Client: What is the target, and where does the binder sit on it?

Consultant: It is a HIRAN domain-containing protein from Hydrogenophilales, possibly just one domain of it. The site combines a largely hydrophobic helical stretch at the N-terminus with a patch of short helix, loops and strands further along the chain. All structures and binding outcomes here are computed predictions, not measurements.

Client: Here is the target sequence: MIRRDFIKNIASLLGLGALPVAVQAREAATRRHLIQQCPLAGFQYHEGEALWSQMSAGNRLELIREPANPFDANAIRIDWNGHKLGYIPRIQNQAAARLLDEGTRLEARIGRLETHSNPWNRMEVEVWLVV

The starting design, a 79-residue minibinder, is our first reference: SDEAVERLFENGEYRDKMAFGVAHPEKTIRYIERMAKKFGLSEELTQAMADVVRALADPKAVKKAKKLQRKLAKLLEQQ

The predicted pose of the binder on its target:
């Protein structure tokens, strides 16, 4: 990105025309409450490395309950655009699994991505309650 | 390093940048400060950008946001 591109992006994002969009974004945010931040378990075993350059902060993640998972009945799979990335960690999934099983609306999003030798430190998952 | 944030603001959709900026104004300001330093932008311009980010994230700041946006627009015109 060069200086001119940055200036153009700022003018578009922060200019007067942005205010109606920001108001809508704020209204949506009042209906969302962050309930959990956690690493992604199993990142190294699935498609995340191949998709790394395509994922960004705030991207929507899919929360998929796997109650029949033979290793963990509380398993919650994390997909991005239909591609498997891993799981909510077993030690942190019990509340979210119960909420999902009760029909509570949860949304997941990418919080942080970092290049790191330890796969546990590569992705932060945010879990939001939607009211 | 905040690779995800940089990728969002460089390549992301407008709607997604706005939603992120409203939800995470401090992370957005840190990104702006890094880019302003990289491109040698003035402290006045950098502060004006940060002020608008904070105002857009604050539901009680609609009138203040318009004033700050006009100030930013004037500074950007000088670039």
């Amino acid at each position: 990105m060069i200086r001119r591109d940055f200036i153009k992006n700022i003018a578009s994002l922060l200019g007067l025309g942005a205010l109606p969009v920001a108001v809508q974004a704020r209204e949506a945010a009042t209906r969302r409450h962050l309930i959990q931040q956690c690493p992604l378990a199993g990142f190294q075993y699935h498609e995340g490395e191949a998709l790394w350059s395509q994922m960004s902060a705030g991207n929507r993640l899919e929360l998929i309950r796997e109650p029949a998972n033979p290793f963990d009945a509380n398993a919650i799979r994390i997909d991005w655009n239909g591609h498997k990335l891993g799981y909510i960690p077993r030690i942190q999934n019990q509340a979210a699994a119960r909420l999902l099983d009760e029909g509570t609306r949860l949304e997941a999003r990418i919080g942080r991505l970092e290049t790191h030798s330890n796969p546990w430190n590569r992705m932060e998952v945010e879990v939001w309650l939607v009211v | 390093s905040d690779e995800a944030v940089e990728r969002l603001f460089e390549n992301g959709e407008y709607r997604d940048k706005m939603a992120f900026g409203v939800a995470h104004p401090e992370k957005t300001i840190r990104y702006i400060e890094r880019m302003a330093k990289k491109f040698g932008l003035s402290e006045e311009l950098t502060q004006a950008m940060a002020d608008v980010v904070r105002a857009l994230a604050d539901p009680k700041a609609v009138k203040k946001a318009k004033k700050l946006q006009r100030k930013l627009a004037k500074l950007l015109e000088q670039q």

In the binder's first helix, Leu8 rests against target Ala57. How does Leu8Phe fare?

Consultant: It is strongly disfavored by the calculation. The mutant cannot be placed reliably on the target, so there are no new contacts to read. The ring may be too bulky for this spot.

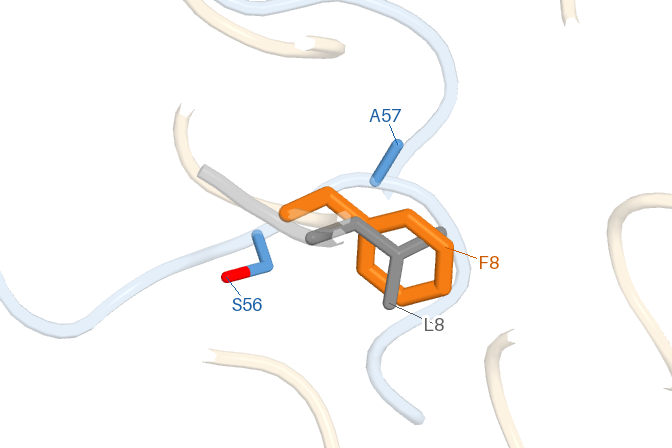
Leu8Phe overlaid on the reference pose near target Ser56 and Ala57, with the old side chain gray, the new one orange and target residues blue. The close-ups each come from a single predicted structure, whose polar contacts are dashed; the discussion ignores those that don't recur across predictions.

Client: What about Leu8Lys, at that same contact with target Ala57?

Consultant: The calculation strongly disfavors it. Lys8 finds no lasting partner, the binder shifts, and its Glu3 loses hydrogen bonds to target Trp52 and Thr115. A flexible, charged side chain is probably a poor cover for alanine's methyl group.

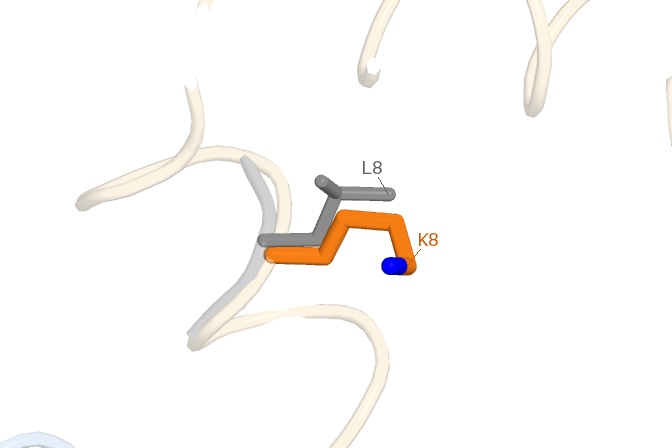
Leu8Lys, with the old binder overlaid on the new pose and no target residue near enough to draw.

Client: Val22, in the second helix, touches target Ala22, Ala25 and Arg26. What does Val22Tyr do?

Consultant: This mutant is heavily disfavored, and its placement is uncertain. Small alanines let two helices approach closely, so a tyrosine between them plausibly has too little room.

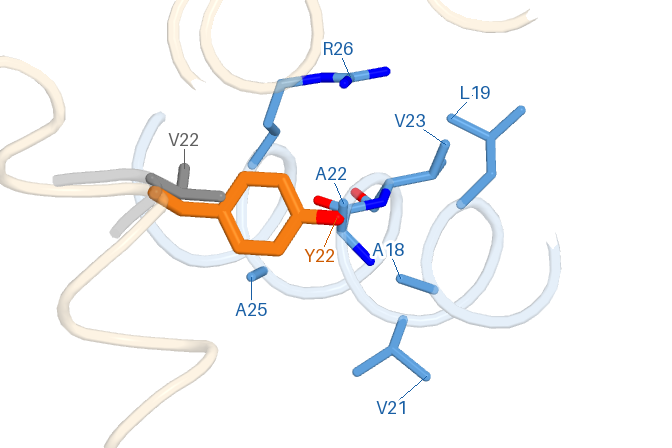
Val22Tyr overlaid on the reference pose, beside target residues including Ala22, Ala25 and Arg26.

Client: In the fifth helix, Leu76 lies against target Ile7, Ile10 and Ala11. And Leu76Arg?

Consultant: The calculation is about neutral, so the reference stays. Arg76 keeps only the Ala11 contact, while binder Met49 picks up target Leu14. Near the helix's end, arginine may be able to lay its carbon chain on the target and leave its charge in water.

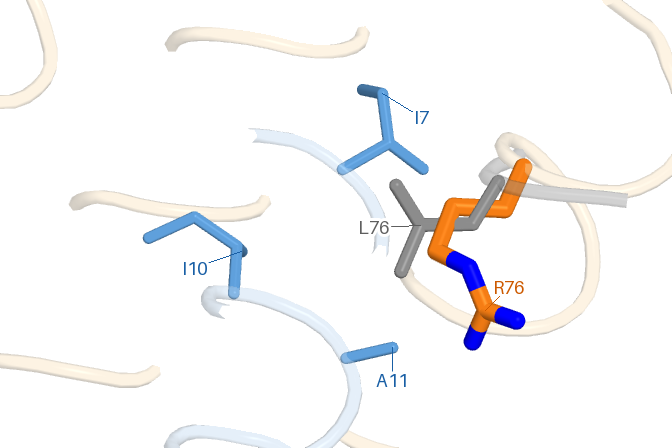
Leu76Arg with target Ile7, Ile10 and Ala11.

Client: Lys66, in the same helix, contacts target Leu16 and Leu19. How about Lys66Phe?

Consultant: It is strongly disfavored, with no dependable binding arrangement predicted. Leucines might seem to invite an aromatic neighbor, but lysine already offers a hydrophobic stem, and it can perhaps bend where a rigid ring cannot.

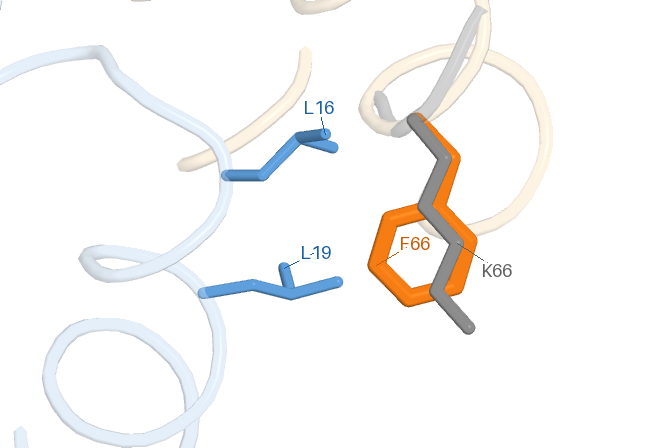
Lys66Phe overlaid on the reference pose beside target Leu16 and Leu19.

Client: Tyr14, in the second helix, hydrogen bonds to the backbone of target Ser12 and touches Ser12, Leu13 and Val21. What comes of Tyr14Phe?

Consultant: The calculation favors it, and this mutant becomes the reference. Phe14 gives up Ser12, keeps Leu13 and Val21, and adds Ala18, although binder Met18, Val22 and Leu56 each lose some contact. Removing the hydroxyl probably lets the ring settle among nonpolar side chains, which seems to outweigh the lost hydrogen bond.

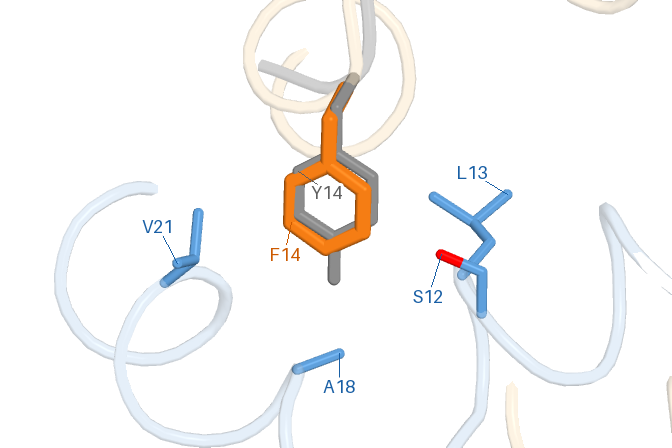
Tyr14Phe with target Ser12, Leu13, Ala18 and Val21.

Client: Arg7, in the first helix, hydrogen bonds to the backbone of target Trp52, Ser53 and Met55, and leans on Ser53. What happens with Arg7Glu?

Consultant: It is sharply disfavored against the Phe14 reference. Glu7 holds no steady contact, and binder Glu3 loses its bonds to target Thr115. Arginine can donate hydrogen bonds to exposed carbonyl oxygens at a helix end. Glutamate is shorter and cannot donate, which likely undoes this anchor.

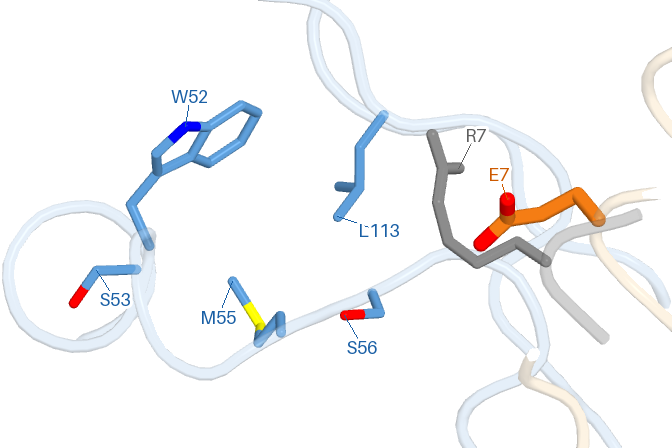
Arg7Glu with target Trp52, Ser53, Met55, Ser56 and Leu113.

Client: Back at Leu8 and its contact with target Ala57, what does Leu8Ile give?

Consultant: The calculation strongly disfavors this mutation too. Ile8 only grazes Ala57, and binder Ala4 loses both its contact with target Ser56 and its backbone hydrogen bond to Ala57. Isoleucine is as hydrophobic as leucine but branches nearer the backbone. Together with the phenylalanine and lysine results, that suggests leucine's particular shape matters.

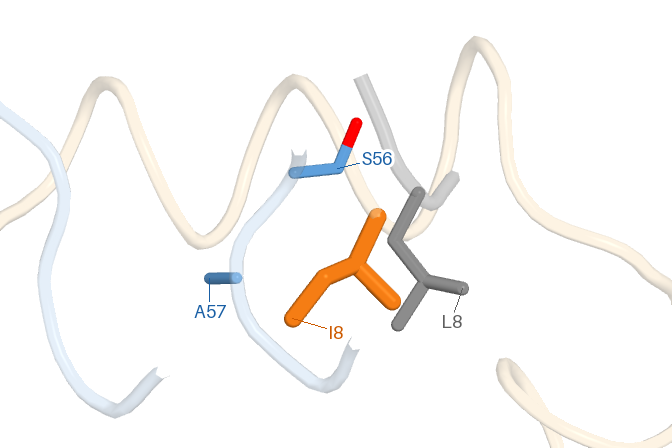
Leu8Ile with target Ser56 and Ala57.

Client: Gln69, in the fifth helix, hydrogen bonds to the backbone of target Leu14 and Gly15 and sits against Gly15 and Leu16. How does Gln69Arg compare?

Consultant: It is heavily disfavored. Arg69 keeps the Gly15 bond and reaches Leu19, but loses the Leu14 bond. The pose shifts, and binder Glu3 lets go of target Thr115. The longer side chain may be unable to meet this backbone without displacing the binder.

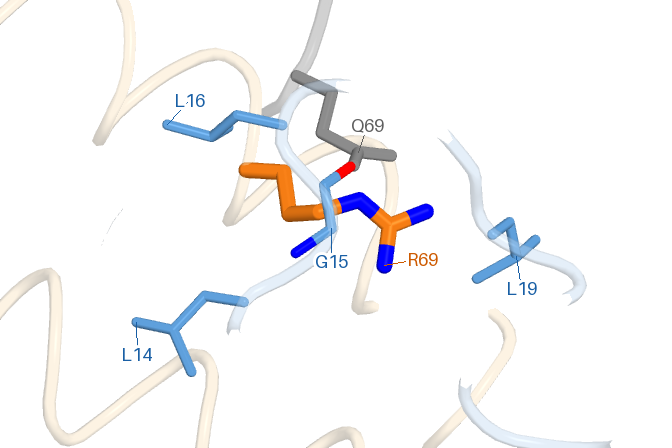
Gln69Arg with target Leu14, Gly15, Leu16 and Leu19.

Client: Arg15, in the second helix, hydrogen bonds to target Gln24. What about Arg15Pro?

Consultant: The calculation disfavors it by a wide margin and yields no trustworthy pose. Proline cannot supply that hydrogen bond, and it may also distort the helix carrying binder Phe14 and Met18. This mutant cannot separate those explanations.

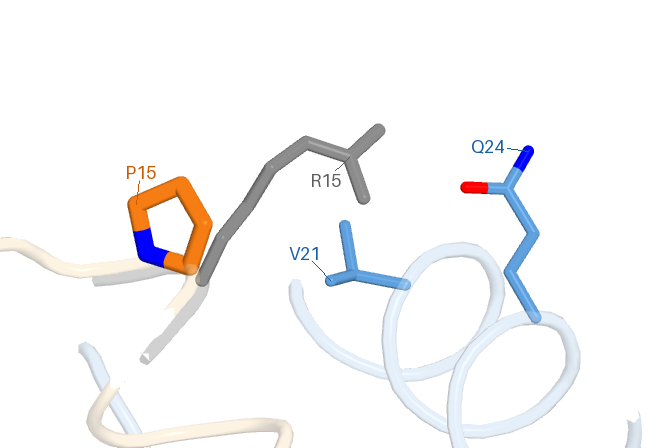
Arg15Pro overlaid on the reference pose beside target Val21 and Gln24.

Client: And Gln69Val, replacing the glutamine that bonds to the backbone of target Leu14 and Gly15?

Consultant: It is strongly disfavored. Val69 still touches Gly15 and Leu16, but the hydrogen bonds are gone. Nonpolar contact alone apparently cannot replace a polar group that satisfies the target's backbone.

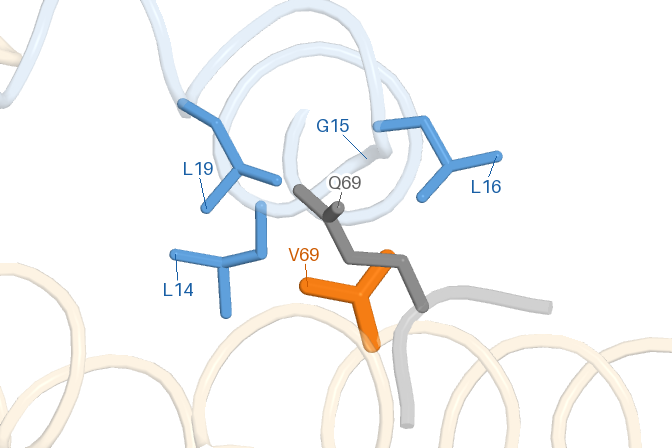
Gln69Val with target Leu14, Gly15, Leu16 and Leu19.

Client: Lys17, in the second helix, lies along target Leu13. What is predicted for Lys17Asn?

Consultant: The calculation strongly disfavors it. Asn17 hardly reaches Leu13, and the binder's N-terminal contacts rearrange, with Glu3 losing its bonds to target Thr115. Lysine's long carbon stem probably covers the leucine in a way that short, polar asparagine cannot.

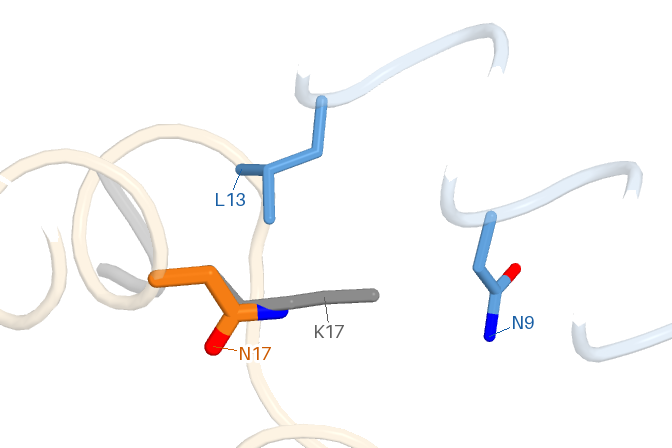
Lys17Asn with target Asn9 and Leu13.

Client: Glu13, in the loop before that helix, has no steady target contact. How does Glu13Ser do?

Consultant: It is disfavored, though less severely. Ser13 makes no steady contact either. Elsewhere, binder His24 loses its hydrogen bond to target Glu126, while binder Glu10 gains one to the backbone of target Met1. The local contacts don't explain the result, though an effect on the loop's shape is possible.

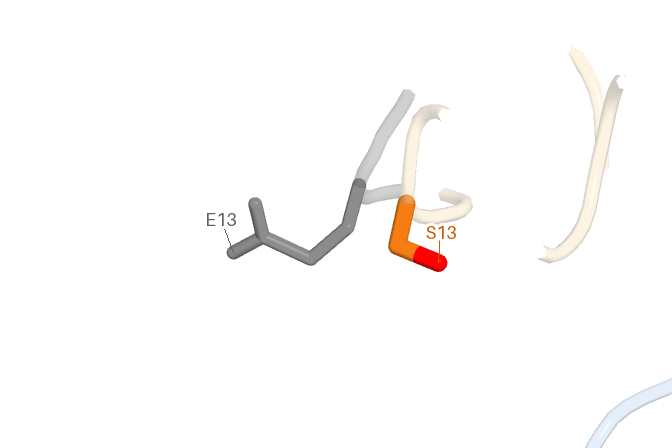
Glu13Ser, with no target residue near enough to draw.

Client: Phe39, in the third helix, nestles against target Ile2, Arg3 and Phe6. What about Phe39Tyr?

Consultant: It is neither favored nor disfavored to any real degree, so the reference keeps phenylalanine. Tyr39 retains those contacts and adds a hydrogen bond to the backbone of target Met1. A bond to a chain end, probably mobile and exposed to water, may be worth little.

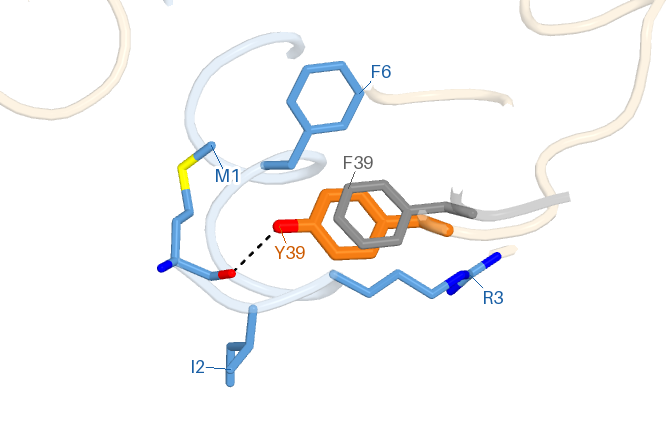
Phe39Tyr with target Met1, Ile2, Arg3 and Phe6.

Client: What does Gln69Glu do to the position facing the backbone of target Leu14 and Gly15?

Consultant: The calculation disfavors it, although less than arginine or valine. Glu69 stays against Gly15 and Leu16 but makes no hydrogen bond to the backbone there. Matching glutamine's shape may soften the loss, but the amide donor is missing. Every replacement here loses the Leu14 bond, which suggests both reach and donor matter.

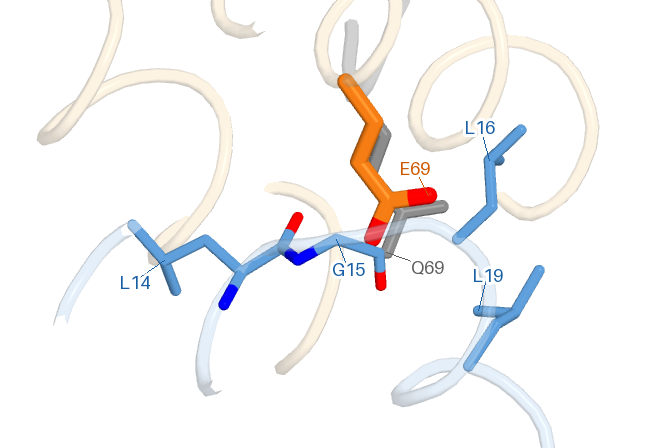
Gln69Glu with target Leu14, Gly15, Leu16 and Leu19.

Client: And Arg7His, at the arginine bonded to the backbone of target Trp52, Ser53 and Met55?

Consultant: It is strongly disfavored. Like glutamate, His7 has no lasting target contact, and binder Glu3 again loses its bonds to target Thr115. Histidine can donate a hydrogen bond, so the position probably also needs arginine's length and broad, positively charged tip.

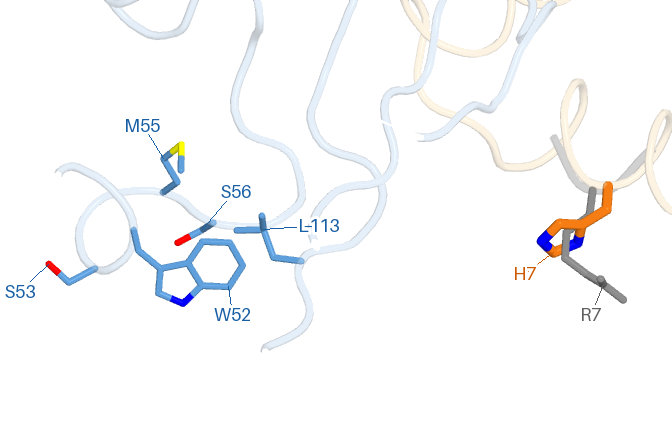
Arg7His with target Trp52, Ser53, Met55, Ser56 and Leu113.

Client: Ser1, at the binder's N-terminus, only brushes target Leu113 and Glu114. How does Ser1Tyr fare?

Consultant: It is favored by the calculation and becomes the reference. Tyr1 makes only the same glancing contacts, so they don't account for the gain.

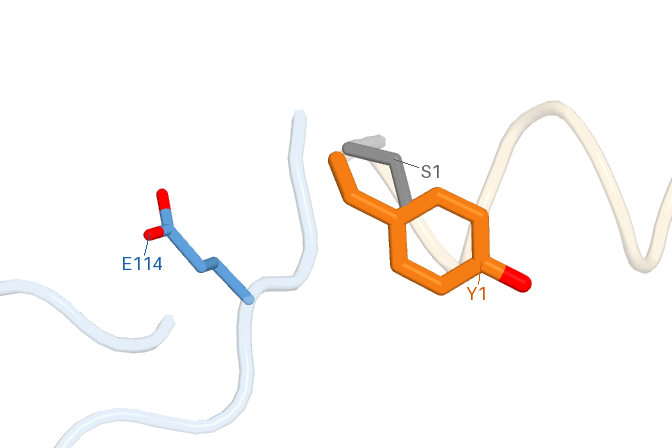
Ser1Tyr with target Glu114.

Client: Which design comes out best overall?

Consultant: The one carrying Ser1Tyr + Tyr14Phe. The calculation strongly favors it over the starting design, and its interface is predicted with confidence. Its sequence is: YDEAVERLFENGEFRDKMAFGVAHPEKTIRYIERMAKKFGLSEELTQAMADVVRALADPKAVKKAKKLQRKLAKLLEQQ

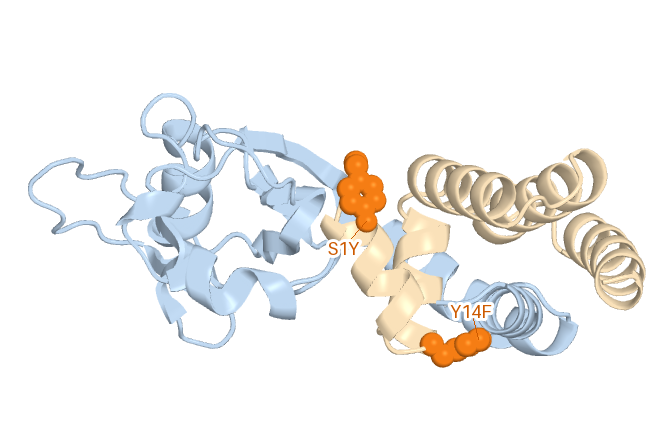
The whole final complex, with the target pale blue, the binder pale orange and the side chains that differ from the start as orange spheres.

Client: So what does this target want from a binder?

Consultant: The predictions favor close-fitting nonpolar cover for its N-terminal helices. That means phenylalanine at binder position 14 against target Leu13, Ala18 and Val21, a compact residue such as valine at 22, and long, flexible stems such as lysine at 17 and 66. Binder Met35, Leu41, Met49 and Leu56 extend this cover in the model, though no mutant tests them.

They also favor specific partners for the target's backbone: arginine at binder position 7 for target Trp52, Ser53 and Met55, and glutamine at 69 for target Leu14 and Gly15. Binder position 8 prefers leucine against target Ala57. Binder Glu3 bonds to target Trp52 and Thr115, and many disfavored mutants lose its hold on Thr115. The final model also has salt bridges from binder Lys27 to target Glu124 and Glu126, whose value is untested.

Binder positions 39 and 76 tolerate tyrosine and arginine respectively, while tyrosine at 1 and glutamate at 13 are preferred for unclear reasons. The predictions argue against aromatic rings at 8, 22 or 66, proline at 15, and substitutes at 7, 17 or 69 that lack the original reach or hydrogen bonding.